The target is the probable endopeptidase Cgl2188 from Corynebacterium glutamicum.

Target sequence: AEVVVPGTGISVDIAGIETTPGLNNVPGIDQWIPSLSSQAAPTAYAAVIDAPAAQAAPAASTGQAIVDAARTKIGSPYGWGATGPNAFDCSGLTSWAYSQVGKSIPRTSQAQAAQGTPVAYSDLQAGDIVAFYSGATHVGIYSGHGTVIHALNSSTPLSEHSLDYMPFHSAVRF

Starting minibinder: SRYRRMFRLFMDLFIEFDREIERALDEGDLKRMLDIFKDYFIEMIDIYRSFMAEDPDDEEIYNLFIPGFAFFLNDFHFYVMRYLRRQ

All structures and binding changes here come from a model's predictions of each variant's interface, not from measurement.

## Round 1

The call for F7A, L34K and F71H is that predicted binding is flat, so the starting design remains the incumbent. Binder H71 keeps the phenylalanine's contact with target W80 and adds a hydrogen bond to target Y78. Binder K34 still lies against target I10 and adds a bond to the target's S11 backbone. These polar contacts bring no net gain in this combination.

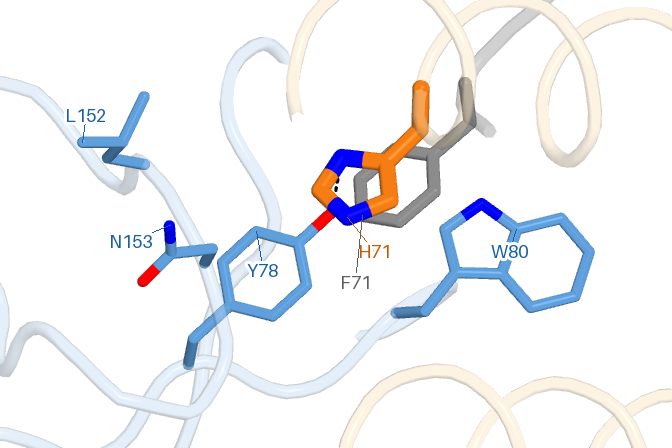
F71H beside target Y78, W80 and N153, with the old side chain gray, the new one orange and target residues blue. Dashes in these pictures mark polar contacts in a single prediction; only those that persist from model to model count as bonds in the text.

## Round 2

I'd call Y62E, F69M and F71H a narrow winner for predicted binding, and all three carry forward. Binder E62 keeps the hydrogen bond to target N25 but leaves G22, while binder M69 holds target V26 and releases L23. Binder H71 trades target W80 for packing and a hydrogen bond with Y78. That bond may help, but it also forms in round 1 without a net gain.

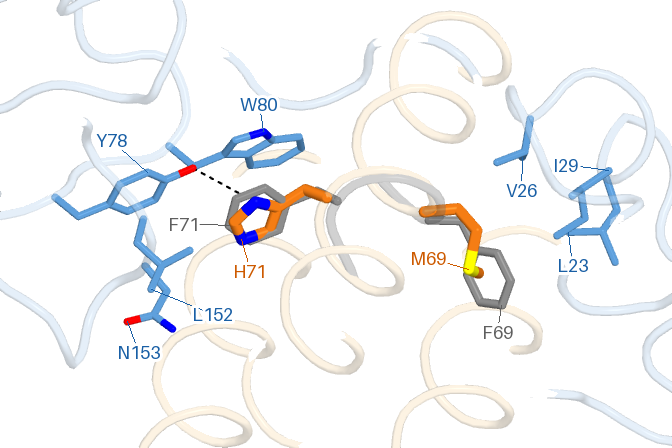
F71H and F69M with target L23, V26, Y78 and W80.

## Round 3

With F7K, H71Y and F78L, the binder is predicted to associate about as readily as the incumbent, which stays. Binder Y71 spreads across target Y78, W80 and N153, moving its hydrogen bond to the S154 backbone. The smaller binder L78 keeps target L152 but loses Y165 and M166, and binder position 7 shifts from target W80 to G81. Gains and losses may cancel.

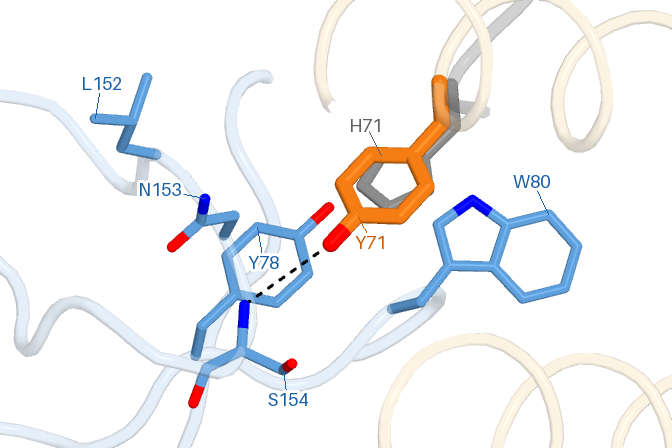
H71Y with target Y78, W80, N153 and S154.

## Round 4

For E22N, F37L and R85Q, modelled binding strength persists, and the incumbent stands. Binder F37 rests on target V3, V12, I14 and W32, whereas leucine only grazes the valines. Binder Q85 gives up the salt bridge to target D164, and binder N22 preserves the bond to target S155. The contacts don't explain why these losses cost so little.

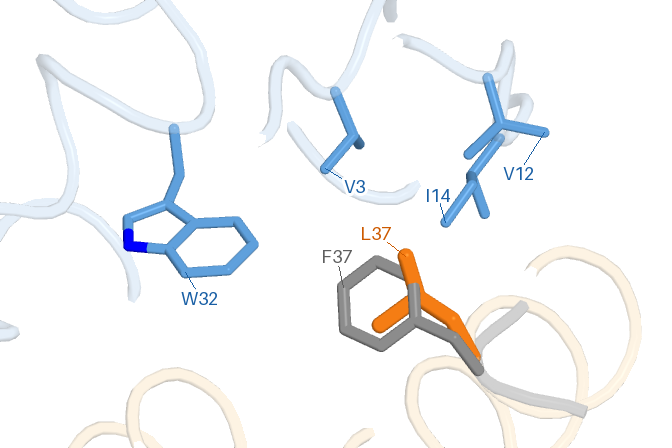
F37L with target V3, V12, I14 and W32.

## Round 5

F65S, P67M and H71W move predicted binding in neither direction and are not kept. Binder S65 loses the ring's contact with target L23, and binder M67 makes only glancing contacts. Binder W71 leaves target Y78 for W80 and N153, where its broad ring may offset the lost packing.

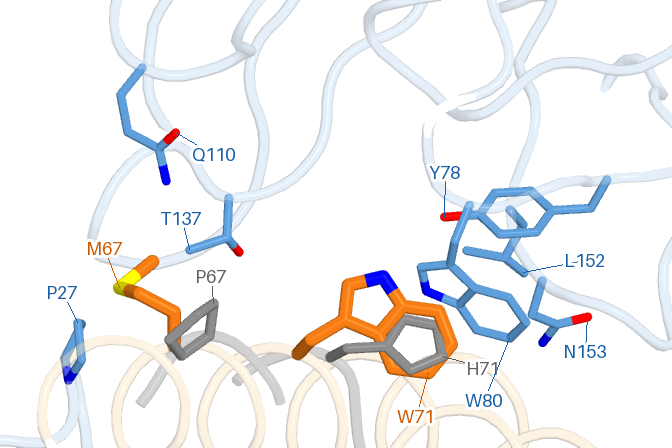
H71W and P67M with target P27, Y78, W80 and N153.

## Round 6

The I15S, E62Y and Y79F variant is expected to bind on par with the incumbent and is set aside. The restored binder Y62 regains target G22 and still bonds to N25. Without its hydroxyl, binder F79 loses hydrogen bonds to target N153 and S155 but packs against N153, suggesting the ring can suffice. Binder position 15 stays marginal.

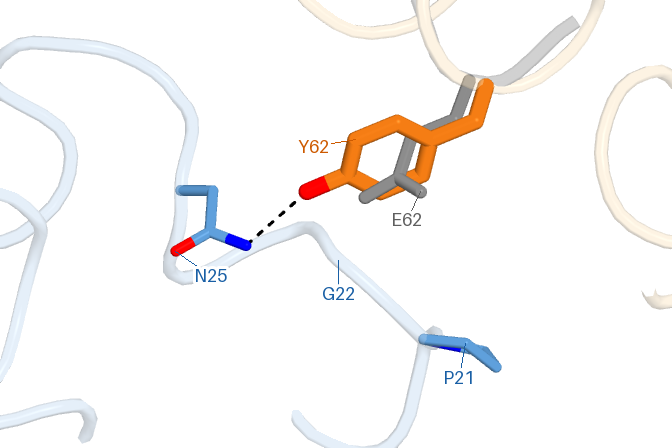
E62Y with target P21, G22 and N25.

## Round 7

For K38Q, G68V and L73F, the call is no change in predicted binding, so the incumbent holds. Binder F73 extends from target W32 to V26 and I29, and binder V68 settles against target W80. Binder Q38 loses a bond to the target's D13 backbone, and binder F10 and F14 slip off target W80, perhaps cancelling the added hydrophobic contact.

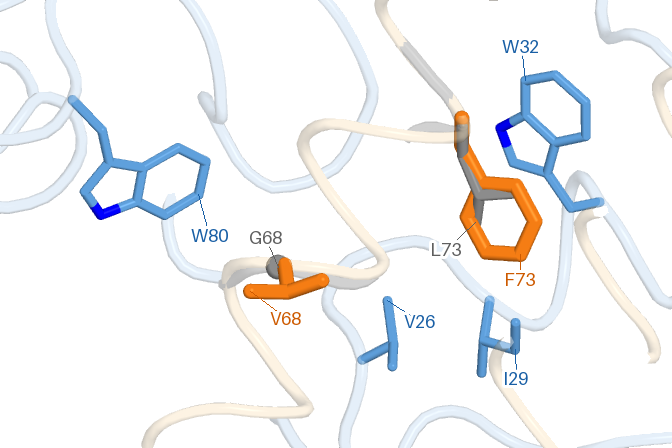
L73F and G68V with target V26, I29, W32 and W80.

## Round 8

I'd call L73M, H77F and L84M a heavy loser for predicted binding, and none is kept. Binder F77 occupies the histidine's site among target V5, W32, Y133 and P167, but cannot hydrogen-bond to the P6 backbone. Both methionines retain the leucines' partners. The missing bond is a plausible cause, though no variant isolates it.

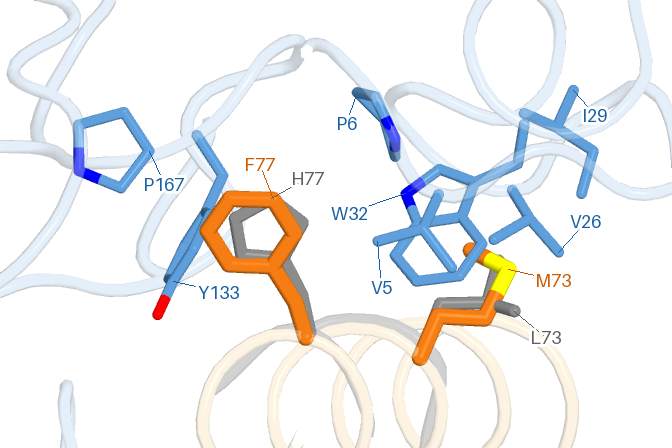
H77F and L73M with target V5, P6, I29, W32 and Y133.

## Round 9

With L34K, P67D and F78L, the binder is predicted to associate more readily, and it becomes the incumbent. Binder K34 lies along target V12 and bonds to the S11 backbone, a site that seems to suit lysine's long stem and polar tip. Binder L78 keeps target L152 and Y165 but drops M166, while binder D67 only brushes target W80. L34K and F78L have each appeared in a tie, so the gain may depend on P67D or on the combination.

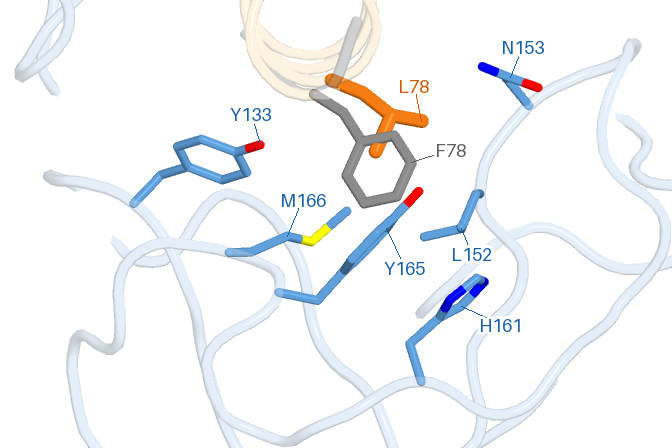
F78L with target L152, Y165 and M166.

## Round 10

With M11N, I45V and N63D, computed binding strength grows, and all three join the incumbent. Their own contacts don't explain it: binder V45 meets target I17 and T20 as isoleucine does, binder N11 skims target W80, and binder D63 has no stable partner. Elsewhere, binder D67 gains a hydrogen bond to target W80, so the benefit may be indirect.

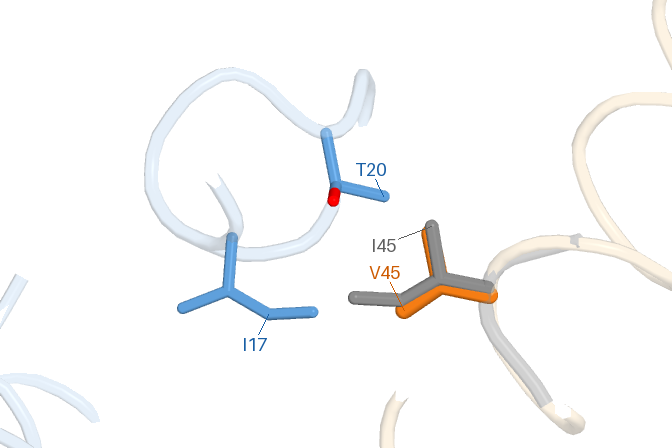
I45V with target I17 and T20.

## Round 11

L73W, Y79N and R85L send predicted binding sharply downward and are dropped. Binder W73 reaches beyond target W32 to L23, V26, I29 and I33. Binder N79 loses the bonds to target N153 and S155, and binder L85 all but leaves target Y165. Earlier ties tolerate lost bonds at both positions, so the tryptophan's bulk, the missing ring at 79 or the combined losses may be responsible.

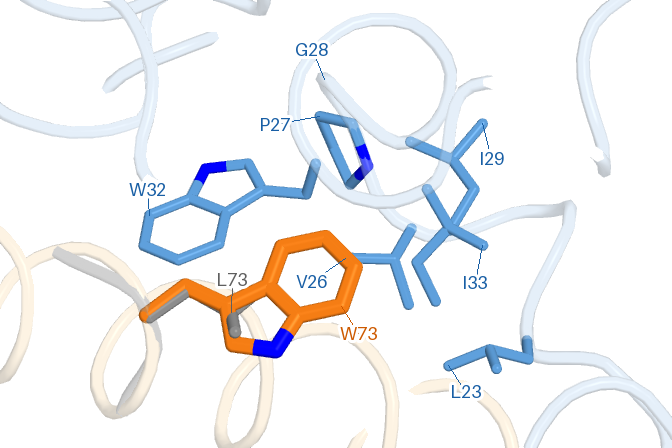
L73W with target L23, V26, I29, W32 and I33.

## Round 12

The N11S, K34L and V45I variant is expected to match the incumbent's binding and does not replace it. Binder L34 keeps target I10 and V12 without the S11 bond, and the other mutated positions keep their partners. The bond from binder D67 to target W80 also disappears, suggesting that neither bond is essential and that valine at 45 is not required.

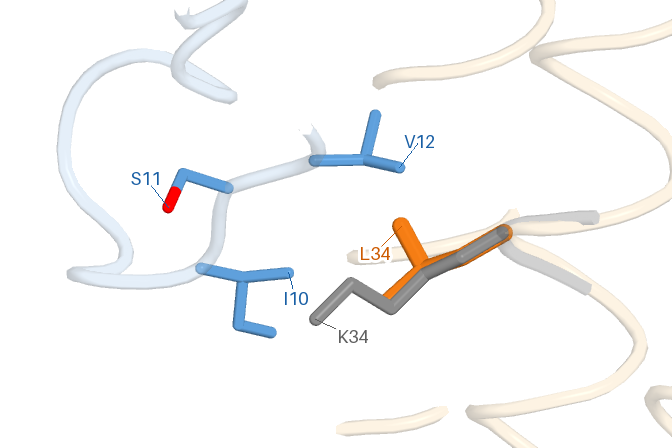
K34L with target I10, S11 and V12.

## Round 13

The call for F14P, I42V and L73Y is that predicted binding is far down, and the incumbent stays. The original binder residues touch target W80, I14 and W32 respectively, but the variant cannot be placed reliably enough to compare contacts. Proline may disrupt the binder's first helix, or the tyrosine hydroxyl may sit poorly among nonpolar groups.

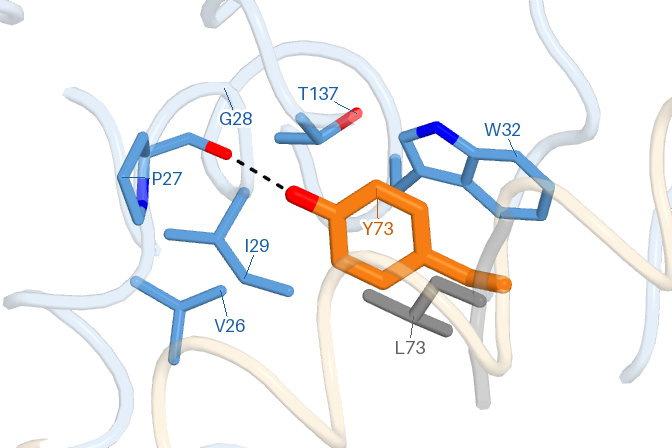
L73Y with target V26, I29, W32 and T137.

## Round 14

I'd call F7K, E27R and V45I neutral for predicted binding, and they are left behind. Binder K7 meets target W80 and G81 just as phenylalanine does, so an aromatic ring seems optional there. Binder I45 retains target I17 and T20, and binder position 27 makes no lasting contact with either charge.

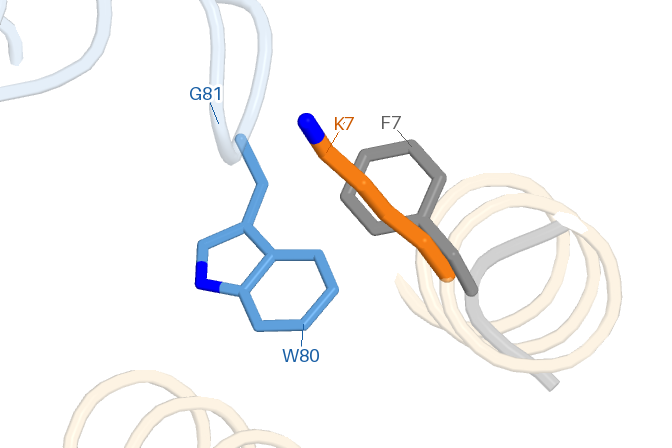
F7K with target W80 and G81.

## Round 15

With E62K, H71L and H77K, the binder is predicted to associate far less readily, so the incumbent remains. Binder K62 loses target N25, and binder L71 touches more of the target but cannot bond to its Y78. Binder K77 keeps the bond to the target's P6 backbone yet loses Y133 and P167. Together with round 8, this suggests position 77 needs both a ring and a hydrogen bond, though the other mutations may share the blame.

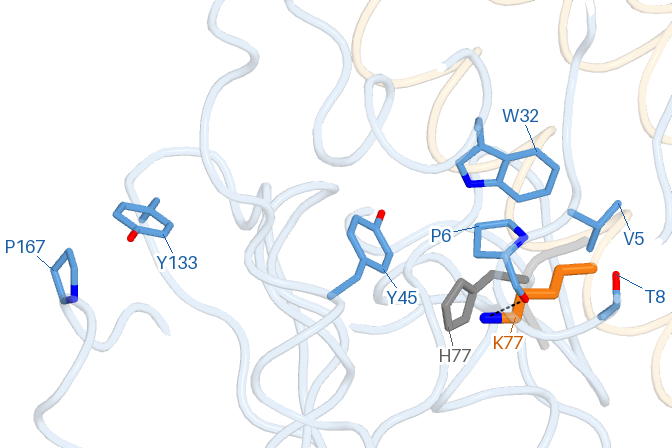
H77K with target V5, P6, W32, Y133 and P167.

## Round 16

For F14M, E62L and L73M, modelled binding strength shrinks greatly, and the variant is discarded. Binder L62 swaps the bond to target N25 for packing against V26 and P27. Binder M14 and M73 still reach target W80 and W32 respectively, but the whole binder shifts, and its D18 loses target N153 and S154. No single mutation can be tied to that movement.

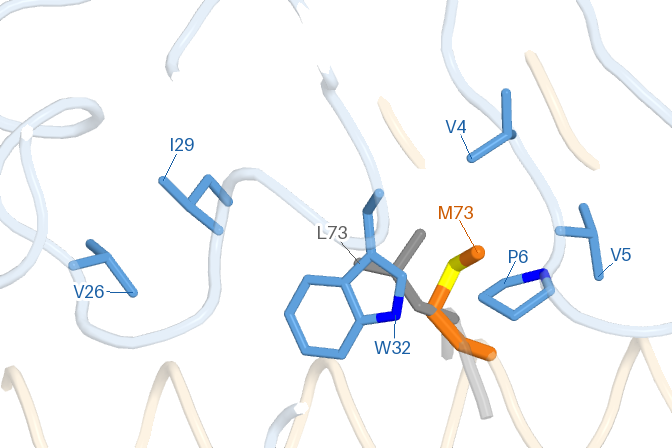
L73M with target V5, V26, I29 and W32.

## The resulting design

The best design is the incumbent from round 10, which carries M11N, L34K, I45V, Y62E, N63D, P67D, F69M, F71H and F78L. Its predicted binding is far better than the starting design's, and its interface is modelled with confidence.

Final sequence: SRYRRMFRLFNDLFIEFDREIERALDEGDLKRMKDIFKDYFIEMVDIYRSFMAEDPDDEEIEDLFIDGMAHFLNDFHLYVMRYLRRQ

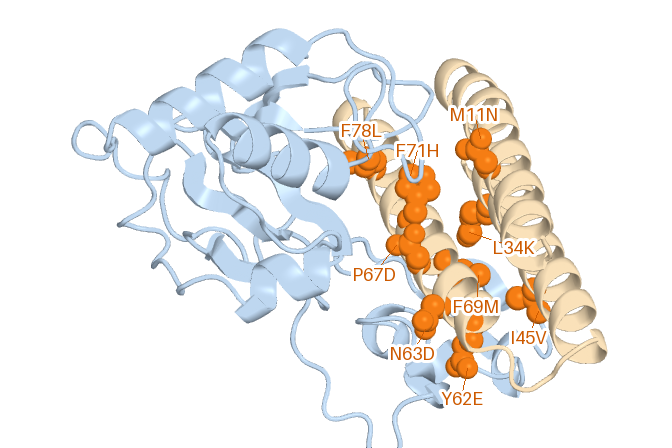
The final complex, with the target pale blue, the binder pale orange and side chains that differ from the start as orange spheres.

## What this target wants

The predictions favor a broad hydrophobic face edged with hydrogen bonds. On the binder's second helix, F37, F41, I42 and V45 cover target V3, V12, I14, I17 and T20. On the third, L73, F76, V80 and L84 cover target V5, T8, I10 and W32. Binder F10 and F14 meet target W80, while binder D18, D75 and Y79 supply polar partners for the target's N153–S155 loop.

Because mutations come in groups, preferences at single positions are inferences. The predictions favor histidine at binder 77, where it combines ring packing with a backbone bond. They also favor an aromatic ring at 71 and 79, glutamate or tyrosine at 62 to reach target N25, and leucine or phenylalanine at 73. Binder positions 7, 11, 34 and 45 appear more forgiving.

The binder changes to avoid are those seen only in large predicted losses, chiefly replacing H77 or F14, asparagine at 79, leucine at 71, lysine or leucine at 62, and methionine, tryptophan or tyrosine at 73. A side chain that simply touches more of the target is no assurance of better predicted binding.